Interviewer: The target is a GCN5-related N-acetyltransferase from Cyanophyceae, with this sequence: MLQVTYKTNLDNVDWHQMKSVLRADAFDNGRSHAQLKKSFENSYATCIAYADNQIIGTARVLSDGVCNAYIVDVWTLTIYRRQGIARTMMQIILEKLKGQHVYLTQVASYLFTAQDRLMANS

The starting nanobody is: QVQLVESGGGLVQPRGSLRLSCAASGFTFSSALTSWYRQAPGKEREMVSTIGSRTGSTNYSDSVKGRFTISRDNAKNTVYLHMNSLKPEDTAVYYCNAILRGGTPWGQGTQVTVSS

Backbone model:
Amino acid sequence: MLQVTYKTNLDNVDWHQMKSVLRADAFDNGRSHAQLKKSFENSYATCIAYADNQIIGTARVLSDGVCNAYIVDVWTLTIYRRQGIARTMMQIILEKLKGQHVYLTQVASYLFTAQDRLMANS
Amino acid sequence: QVQLVESGGGLVQPRGSLRLSCAASGFTFSSALTSWYRQAPGKEREMVSTIGSRTGSTNYSDSVKGRFTISRDNAKNTVYLHMNSLKPEDTAVYYCNAILRGGTPWGQGTQVTVSS
Repeated sequence: MLQVTYKTNLDNVDWHQMKSVLRADAFDNGRSHAQLKKSFENSYATCIAYADNQIIGTARVLSDGVCNAYIVDVWTLTIYRRQGIARTMMQIILEKLKGQHVYLTQVASYLFTAQDRLMANS
Repeated sequence: QVQLVESGGGLVQPRGSLRLSCAASGFTFSSALTSWYRQAPGKEREMVSTIGSRTGSTNYSDSVKGRFTISRDNAKNTVYLHMNSLKPEDTAVYYCNAILRGGTPWGQGTQVTVSS
């Protein structure tokens, strides 16, 4: 039985753990734990998925809150994929992006709009 | 049931070496992302090293990089932490943790003491 919780604040995030799981799951672009912290802290919106207290999914948004929002660092731990986690993170994030055009900027990226033009892929 | 058991801790002199083992029952390490953590007295638990489930990709904290090596033996269903060039600041209880589809179990810990 999988119990996943989702947090949209950054309270008590273990950035060393995030760095470690991202690198070990081959989703690493060379950022240190401090750089990951800065990236998330400078985001318009964030979502982190947990199994117990372990980070198993991320997503964050670059936006000025007005027109265009870019969803980046979309990741789900490989062993937890195909369980709707990425979909749930996107649903949570899109509630914060109403009135904006939403873009997904990863390899399997799709164009989203918070106004109802969603082509989700997870 | 799912269980992790650490072993191999002990007292060692500075610049010495030690190998910790984490044996799993109830699941296979090839299906888990596995980490070693450590906690020194009065300190918060900190990540030491992680090994990925499928690719075997590894990560090390800056404090141990170049001195410690994490590895996995699928035939023995065991994850190791090879510790070289040990320093007094490596003194801690070392914990094994696995992230798997059914949960995130922890071992009970094994004490490593590096004497001066």

Designer: All structures and binding effects here are computed, not measured.

Interviewer: What comes of the first round, L to F at position 33 in the binder's CDR1?

Designer: It ranks far worse than the start. L33 rests against V21 and A24 on a target helix, whereas the phenylalanine variant has no reliable placement. A rigid ring may be too bulky there.

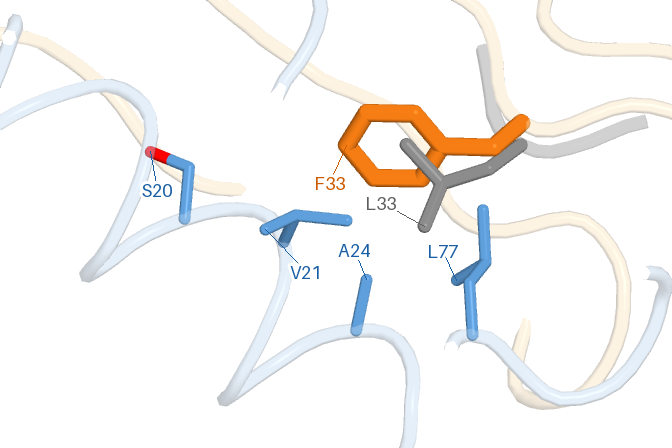
L to F at position 33, with the old side chain gray, the new one orange, and target S20, V21, A24 and L77 blue. These views use one predicted model apiece and draw its polar contacts as dashes; the text follows the consensus of the predictions, so the two can differ.

Interviewer: What about T to R at position 50 and G to K at position 52 in CDR2, with I to R at position 99 in CDR3?

Designer: The calculation strongly disfavors them. Originally, binder T50 hydrogen-bonds to target S20, G52 grazes target A24, and I99 nestles against target Q54, L77 and Y80. The variant cannot be placed with confidence. Long, charged side chains probably suit these close quarters poorly, though none can be blamed individually.

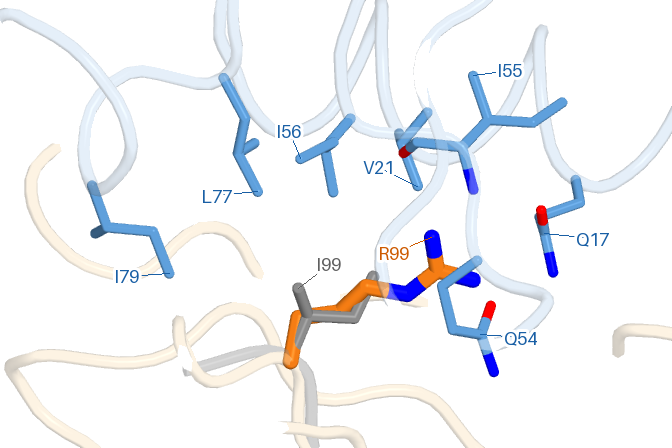
I to R at position 99, overlaid on the earlier pose, near target V21, Q54, I56 and L77.

Interviewer: And I to R at position 51 with S to Y at position 53?

Designer: That CDR2 pair scores far below the start. Binder I51 and S53 only brush target A24 and I79, respectively. Such light contacts don't explain the loss, and the new arrangement is too uncertain to interpret.

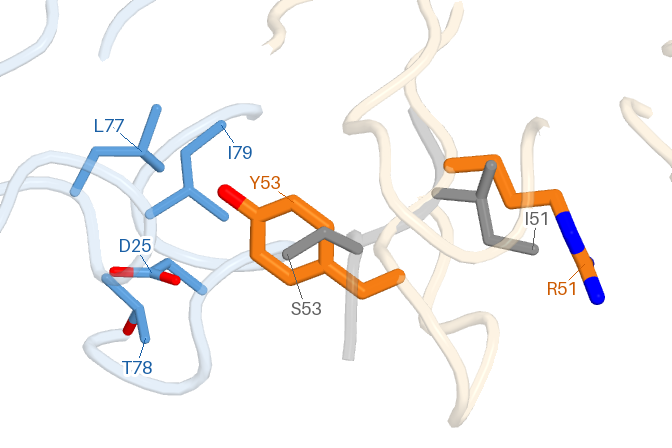
I to R at position 51 and S to Y at position 53, with target D25, L77, T78 and I79.

Interviewer: How does L to P at position 100 fare?

Designer: It is predicted to diminish binding sharply. In CDR3, L100 hydrogen-bonds through its backbone to target Y80. Proline restricts the backbone and lacks an amide hydrogen, which could explain why the variant finds no convincing fit.

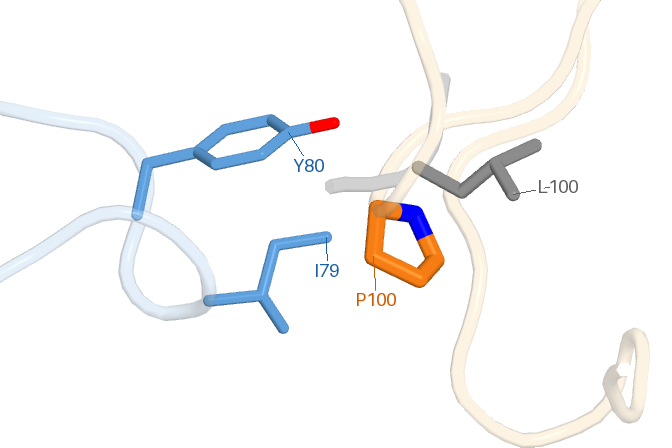
L to P at position 100, beside target I79 and Y80.

Interviewer: Next door, what does R to H at position 101 do?

Designer: It ranks far worse. Binder R101 hydrogen-bonds to the backbone of target I79 and lies against target Q83. Histidine is shorter and mostly neutral, so it may fail to make that bond, but the model gives no dependable contacts to check.

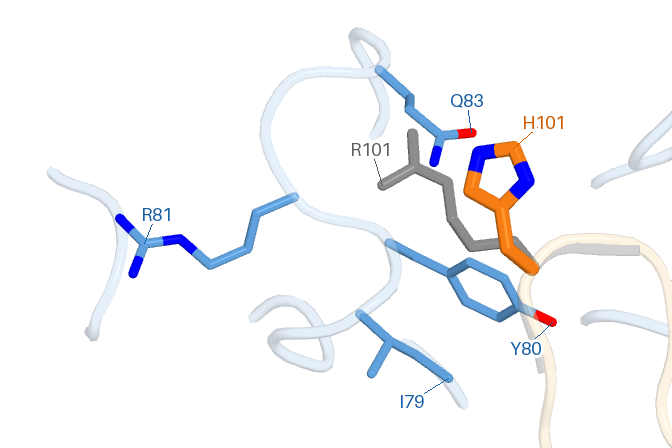
R to H at position 101, with target I79, Y80, R81 and Q83.

Interviewer: What happens with G to W at position 52?

Designer: It scores far below the start. Glycine, with no side chain, just reaches target A24, while tryptophan leaves the binder's placement unresolved. I infer that this part of CDR2 has too little room for it.

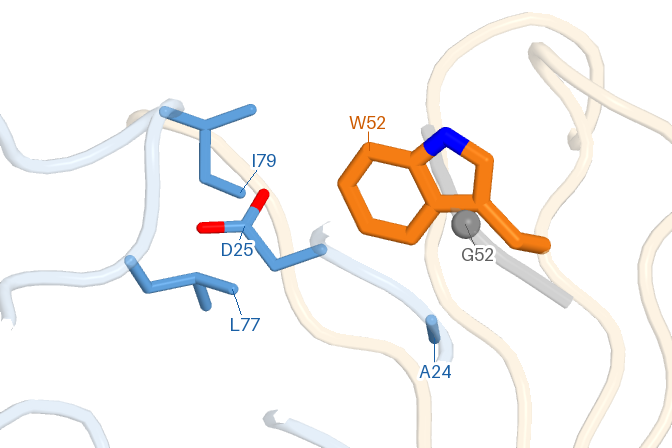
G to W at position 52, near target A24, D25, L77 and I79.

Interviewer: Take N to E at position 97, L to F at position 100 and R to K at position 101 together.

Designer: This CDR3 set is heavily disfavored by the calculation. The original residues hydrogen-bond to target Q54, Y80 and I79, respectively, and no trustworthy complex emerges with their replacements. Glutamate loses asparagine's side-chain donor, and lysine lacks arginine's broad bonding group, but the effects cannot be separated.

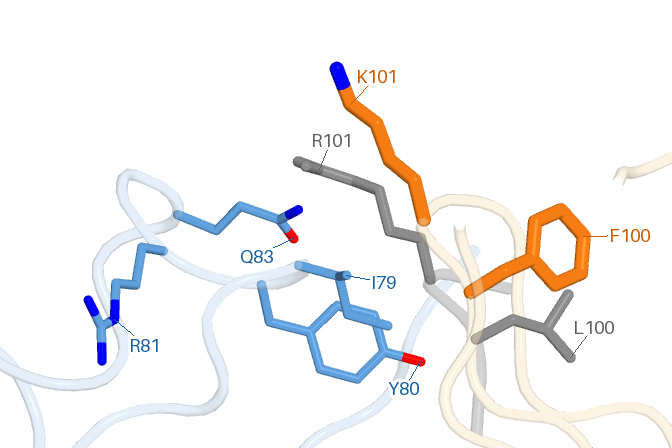
L to F at position 100 and R to K at position 101, with target I79, Y80, R81 and Q83.

Interviewer: What of S to V at position 57 and T to V at position 58, in CDR2?

Designer: They rank about level with the start, which remains the running best. V57 keeps the contact with target A24 and adds target R23. V58 retains the hydrogen bond to R23, understandably, since it uses the binder's backbone and needs no threonine hydroxyl.

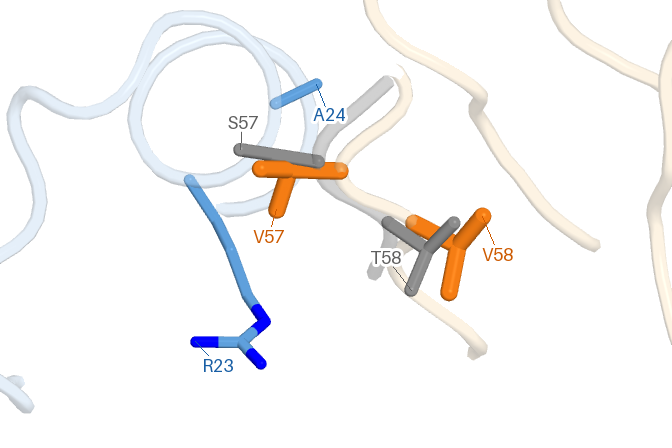
S to V at position 57 and T to V at position 58, beside target R23 and A24.

Interviewer: And L to W at position 33?

Designer: Predicted binding falls steeply. Leucine's fit against target V21 and A24 gives way to an uncertain placement. Together with the phenylalanine result, this suggests that aromatic bulk is unwelcome here.

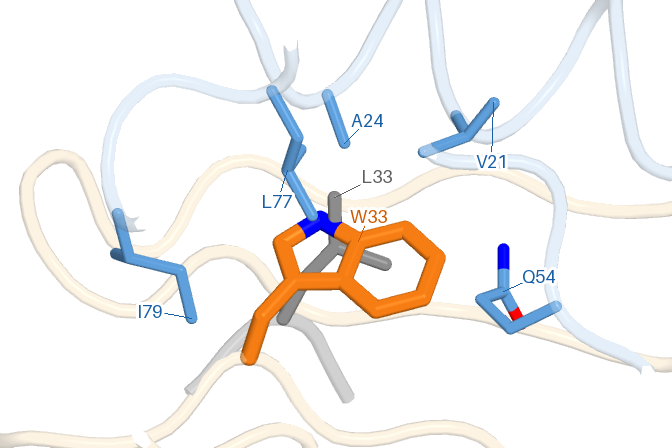
L to W at position 33, with target V21, A24, Q54, L77 and I79.

Interviewer: How about L to N at position 33, G to S at position 52 and R to K at position 101?

Designer: That round ranks far worse than the start. The old residues meet target V21, A24, I79 and Q83, but the new contacts cannot be assigned reliably. A polar asparagine facing nonpolar V21 and A24 is one possible cause; either other substitution could also contribute.

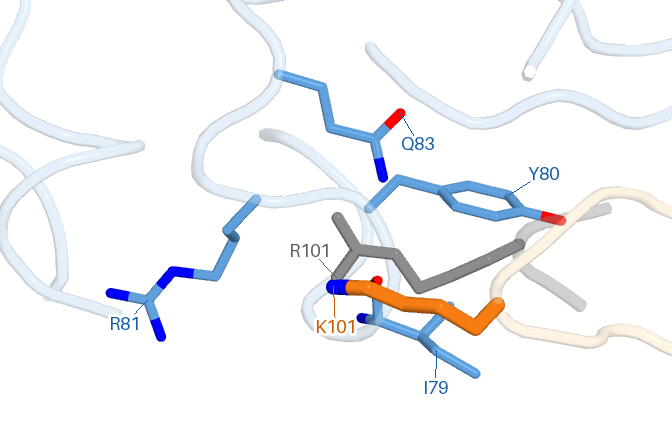
R to K at position 101, near target I79, Y80, R81 and Q83.

Interviewer: Where does T to R at position 104 land?

Designer: It scores below the start. This CDR3 threonine touches target A51 and Q54 and hydrogen-bonds to target D52. Arginine lies along D52 and Q54, but loses A51 and bonds to Q54 instead. Despite the opposite charges, no salt bridge to D52 appears, so the short hydroxyl side chain seems better matched.

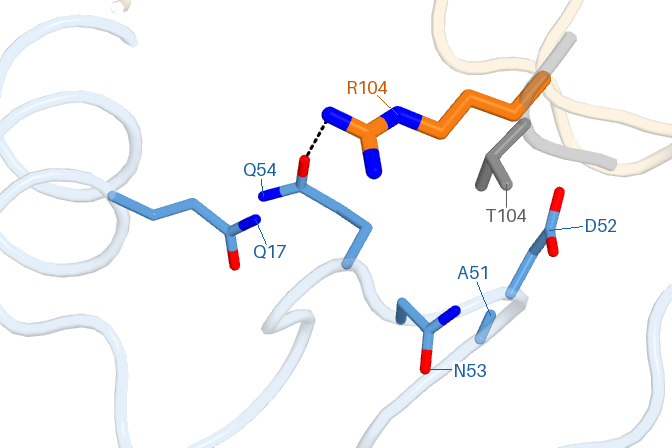
T to R at position 104, with target A51, D52, N53 and Q54.

Interviewer: What follows from S to Q at position 31 in CDR1 and T to L at position 55 in CDR2?

Designer: The pair is predicted to boost binding and becomes the running best. Position 31 skims target I79 before and after, while position 55 loses its faint touch on target A24. Elsewhere, binder L33 gains contact with target L77. A small shift in seating might help, but the substituted residues' own contacts don't explain the gain.

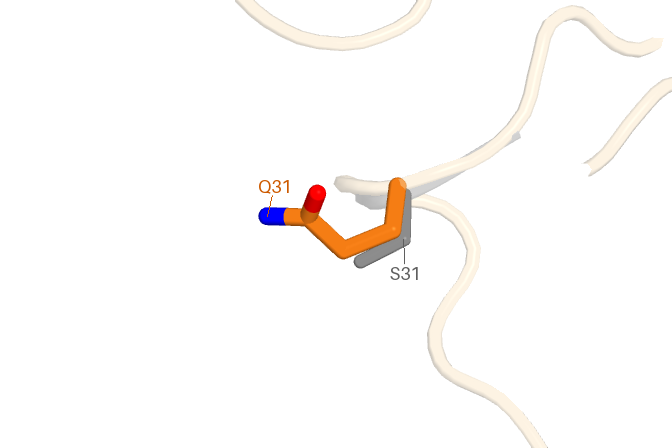
S to Q at position 31, with no target residue close enough to draw.

Interviewer: On that background, what about L to I at position 33, G to P at position 52 and L to E at position 100?

Designer: The calculation favors the set, and all three carry forward. Where L33 met target V21 and L77, I33 meets target A24. P52 also settles against A24, and E100 keeps the backbone bond to target Y80.

Elsewhere, binder S57 and N59 gain hydrogen bonds to target R23, and binder G103 gains one to Y80. Binder T50 and S57 lose their contact with A24, as binder M47 does with target Q17. Proline may supply a compact surface and stiffen CDR2, but no single substitution can take the credit.

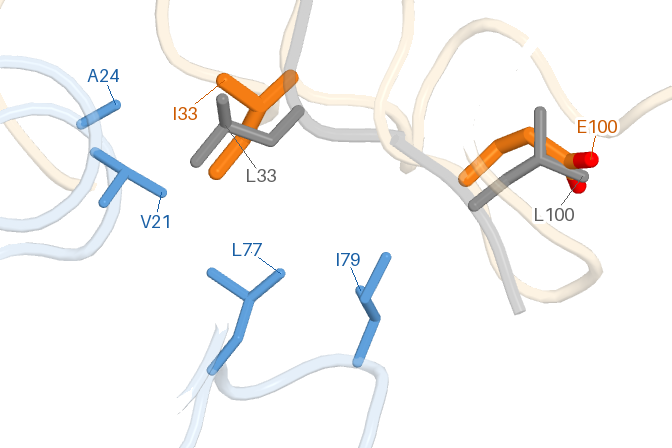
L to I at position 33 and L to E at position 100, with target V21, A24, L77 and I79.

Interviewer: Then P to W at position 52, with I to E at position 99?

Designer: They score far below the running best. Proline's contact with target A24 and isoleucine's with target Q54, L77 and Y80 give way to a poorly defined complex. Tryptophan was already disfavored alone here, and glutamate would probably bury a charge in a largely nonpolar patch.

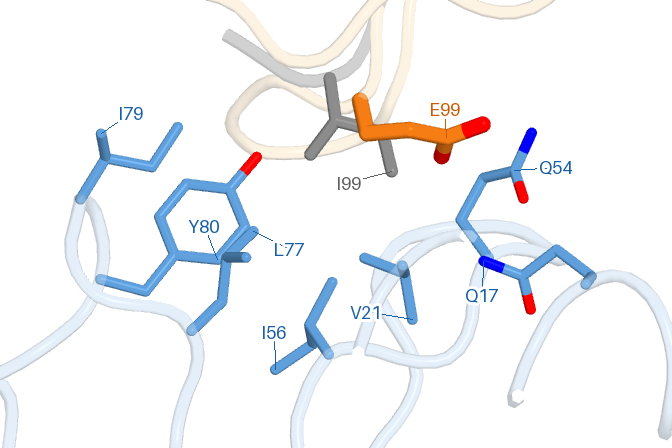
I to E at position 99, overlaid on the earlier pose, near target V21, Q54, L77 and Y80.

Interviewer: What does I to Y at position 99 do alone?

Designer: It ranks far worse. Tyrosine keeps target Q54 and L77 and reaches target V21 and I56, but gives up Y80. Binder I33 picks up target D25, while binder T50 and T104 lose their packing against target S20 and A51. The larger ring may nudge the rest of the interface out of place.

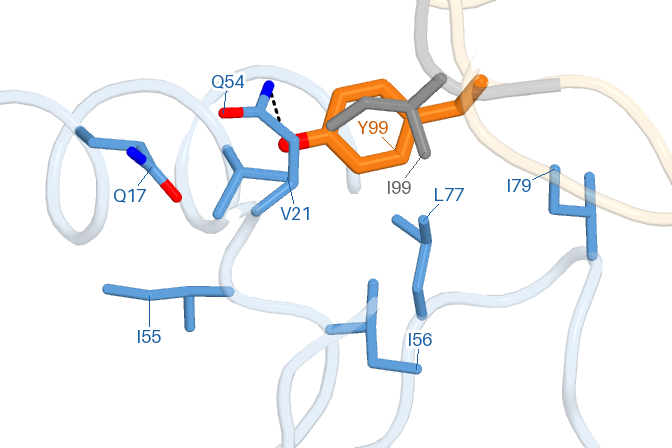
I to Y at position 99, with target V21, Q54, I56 and L77.

Interviewer: And T to L at position 50 with I to M at position 99?

Designer: Together they are predicted to diminish binding greatly. L50 still touches target S20 and adds A24, and binder I33 gains target L77. M99 keeps L77 but trades target Q54 and Y80 for V21. Losing Y80 echoes the tyrosine result and hints that shape matters beyond being nonpolar, although removing the hydroxyl at position 50 could matter too.

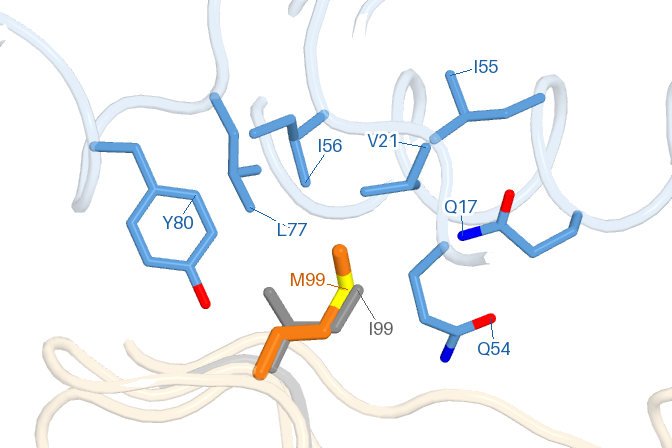
I to M at position 99, near target V21, Q54, L77 and Y80.

Interviewer: How does N to Y at position 59, in CDR2, compare?

Designer: It scores above the running best and replaces it. Asparagine's hydrogen bonds to target S20 and R23 disappear, but tyrosine lies across both residues and extends to target K19. A broad ring plausibly suits the long carbon stems of lysine and arginine. Meanwhile, binder M47 regains target Q17, T50 again hydrogen-bonds to target S20, and T104 adds a backbone bond to target D52.

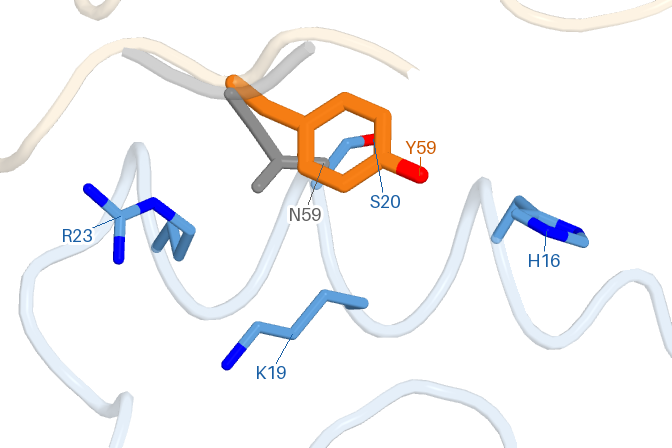
N to Y at position 59, with target H16, K19, S20 and R23.

Interviewer: Which design is best overall?

Designer: That one, which ranks far better than the start and has a confidently predicted interface. It carries Q31, I33, P52, L55, Y59 and E100: QVQLVESGGGLVQPRGSLRLSCAASGFTFSQAITSWYRQAPGKEREMVSTIPSRLGSTYYSDSVKGRFTISRDNAKNTVYLHMNSLKPEDTAVYYCNAIERGGTPWGQGTQVTVSS

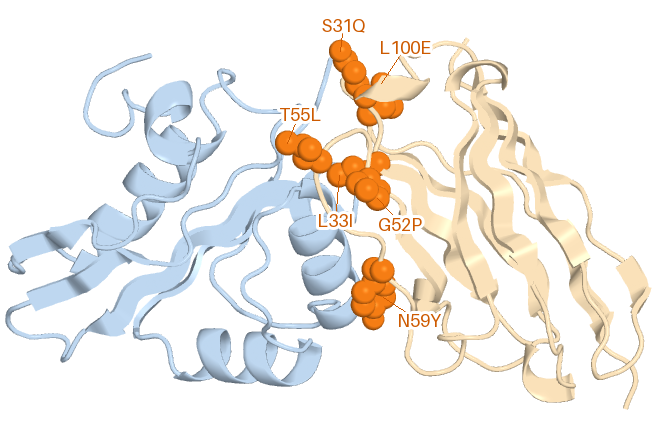
The whole final complex, with the target pale blue, the binder pale orange, and side chains that differ from the start as orange spheres.

Interviewer: So what does this target want from a binder?

Designer: Along the target helix, the predictions favor compact nonpolar side chains against A24, as with binder I33 and P52, which arrived together. They also favor tyrosine at binder position 59 across target K19, S20 and R23. Binder T50 offers a hydroxyl to S20, with framework M47 alongside. Positions 57 and 58 hold R23 through their backbones, and both tolerate valine in the starting design.

On the neighboring strands and loops, the favored design keeps binder I99 against target Q54 and Y80, with binder Y37 and N97 hydrogen-bonding to Q54. It also keeps R101 for the backbone of target I79, T104 for target D52, and backbone bonds from positions 100 and 103 to target Y80.

The predictions argue against aromatics at binder position 33, tryptophan at 52, tyrosine at 99, proline at 100, histidine at 101 and arginine at 104. Charged residues or methionine at 99 also look unpromising, though that evidence comes only from combined substitutions.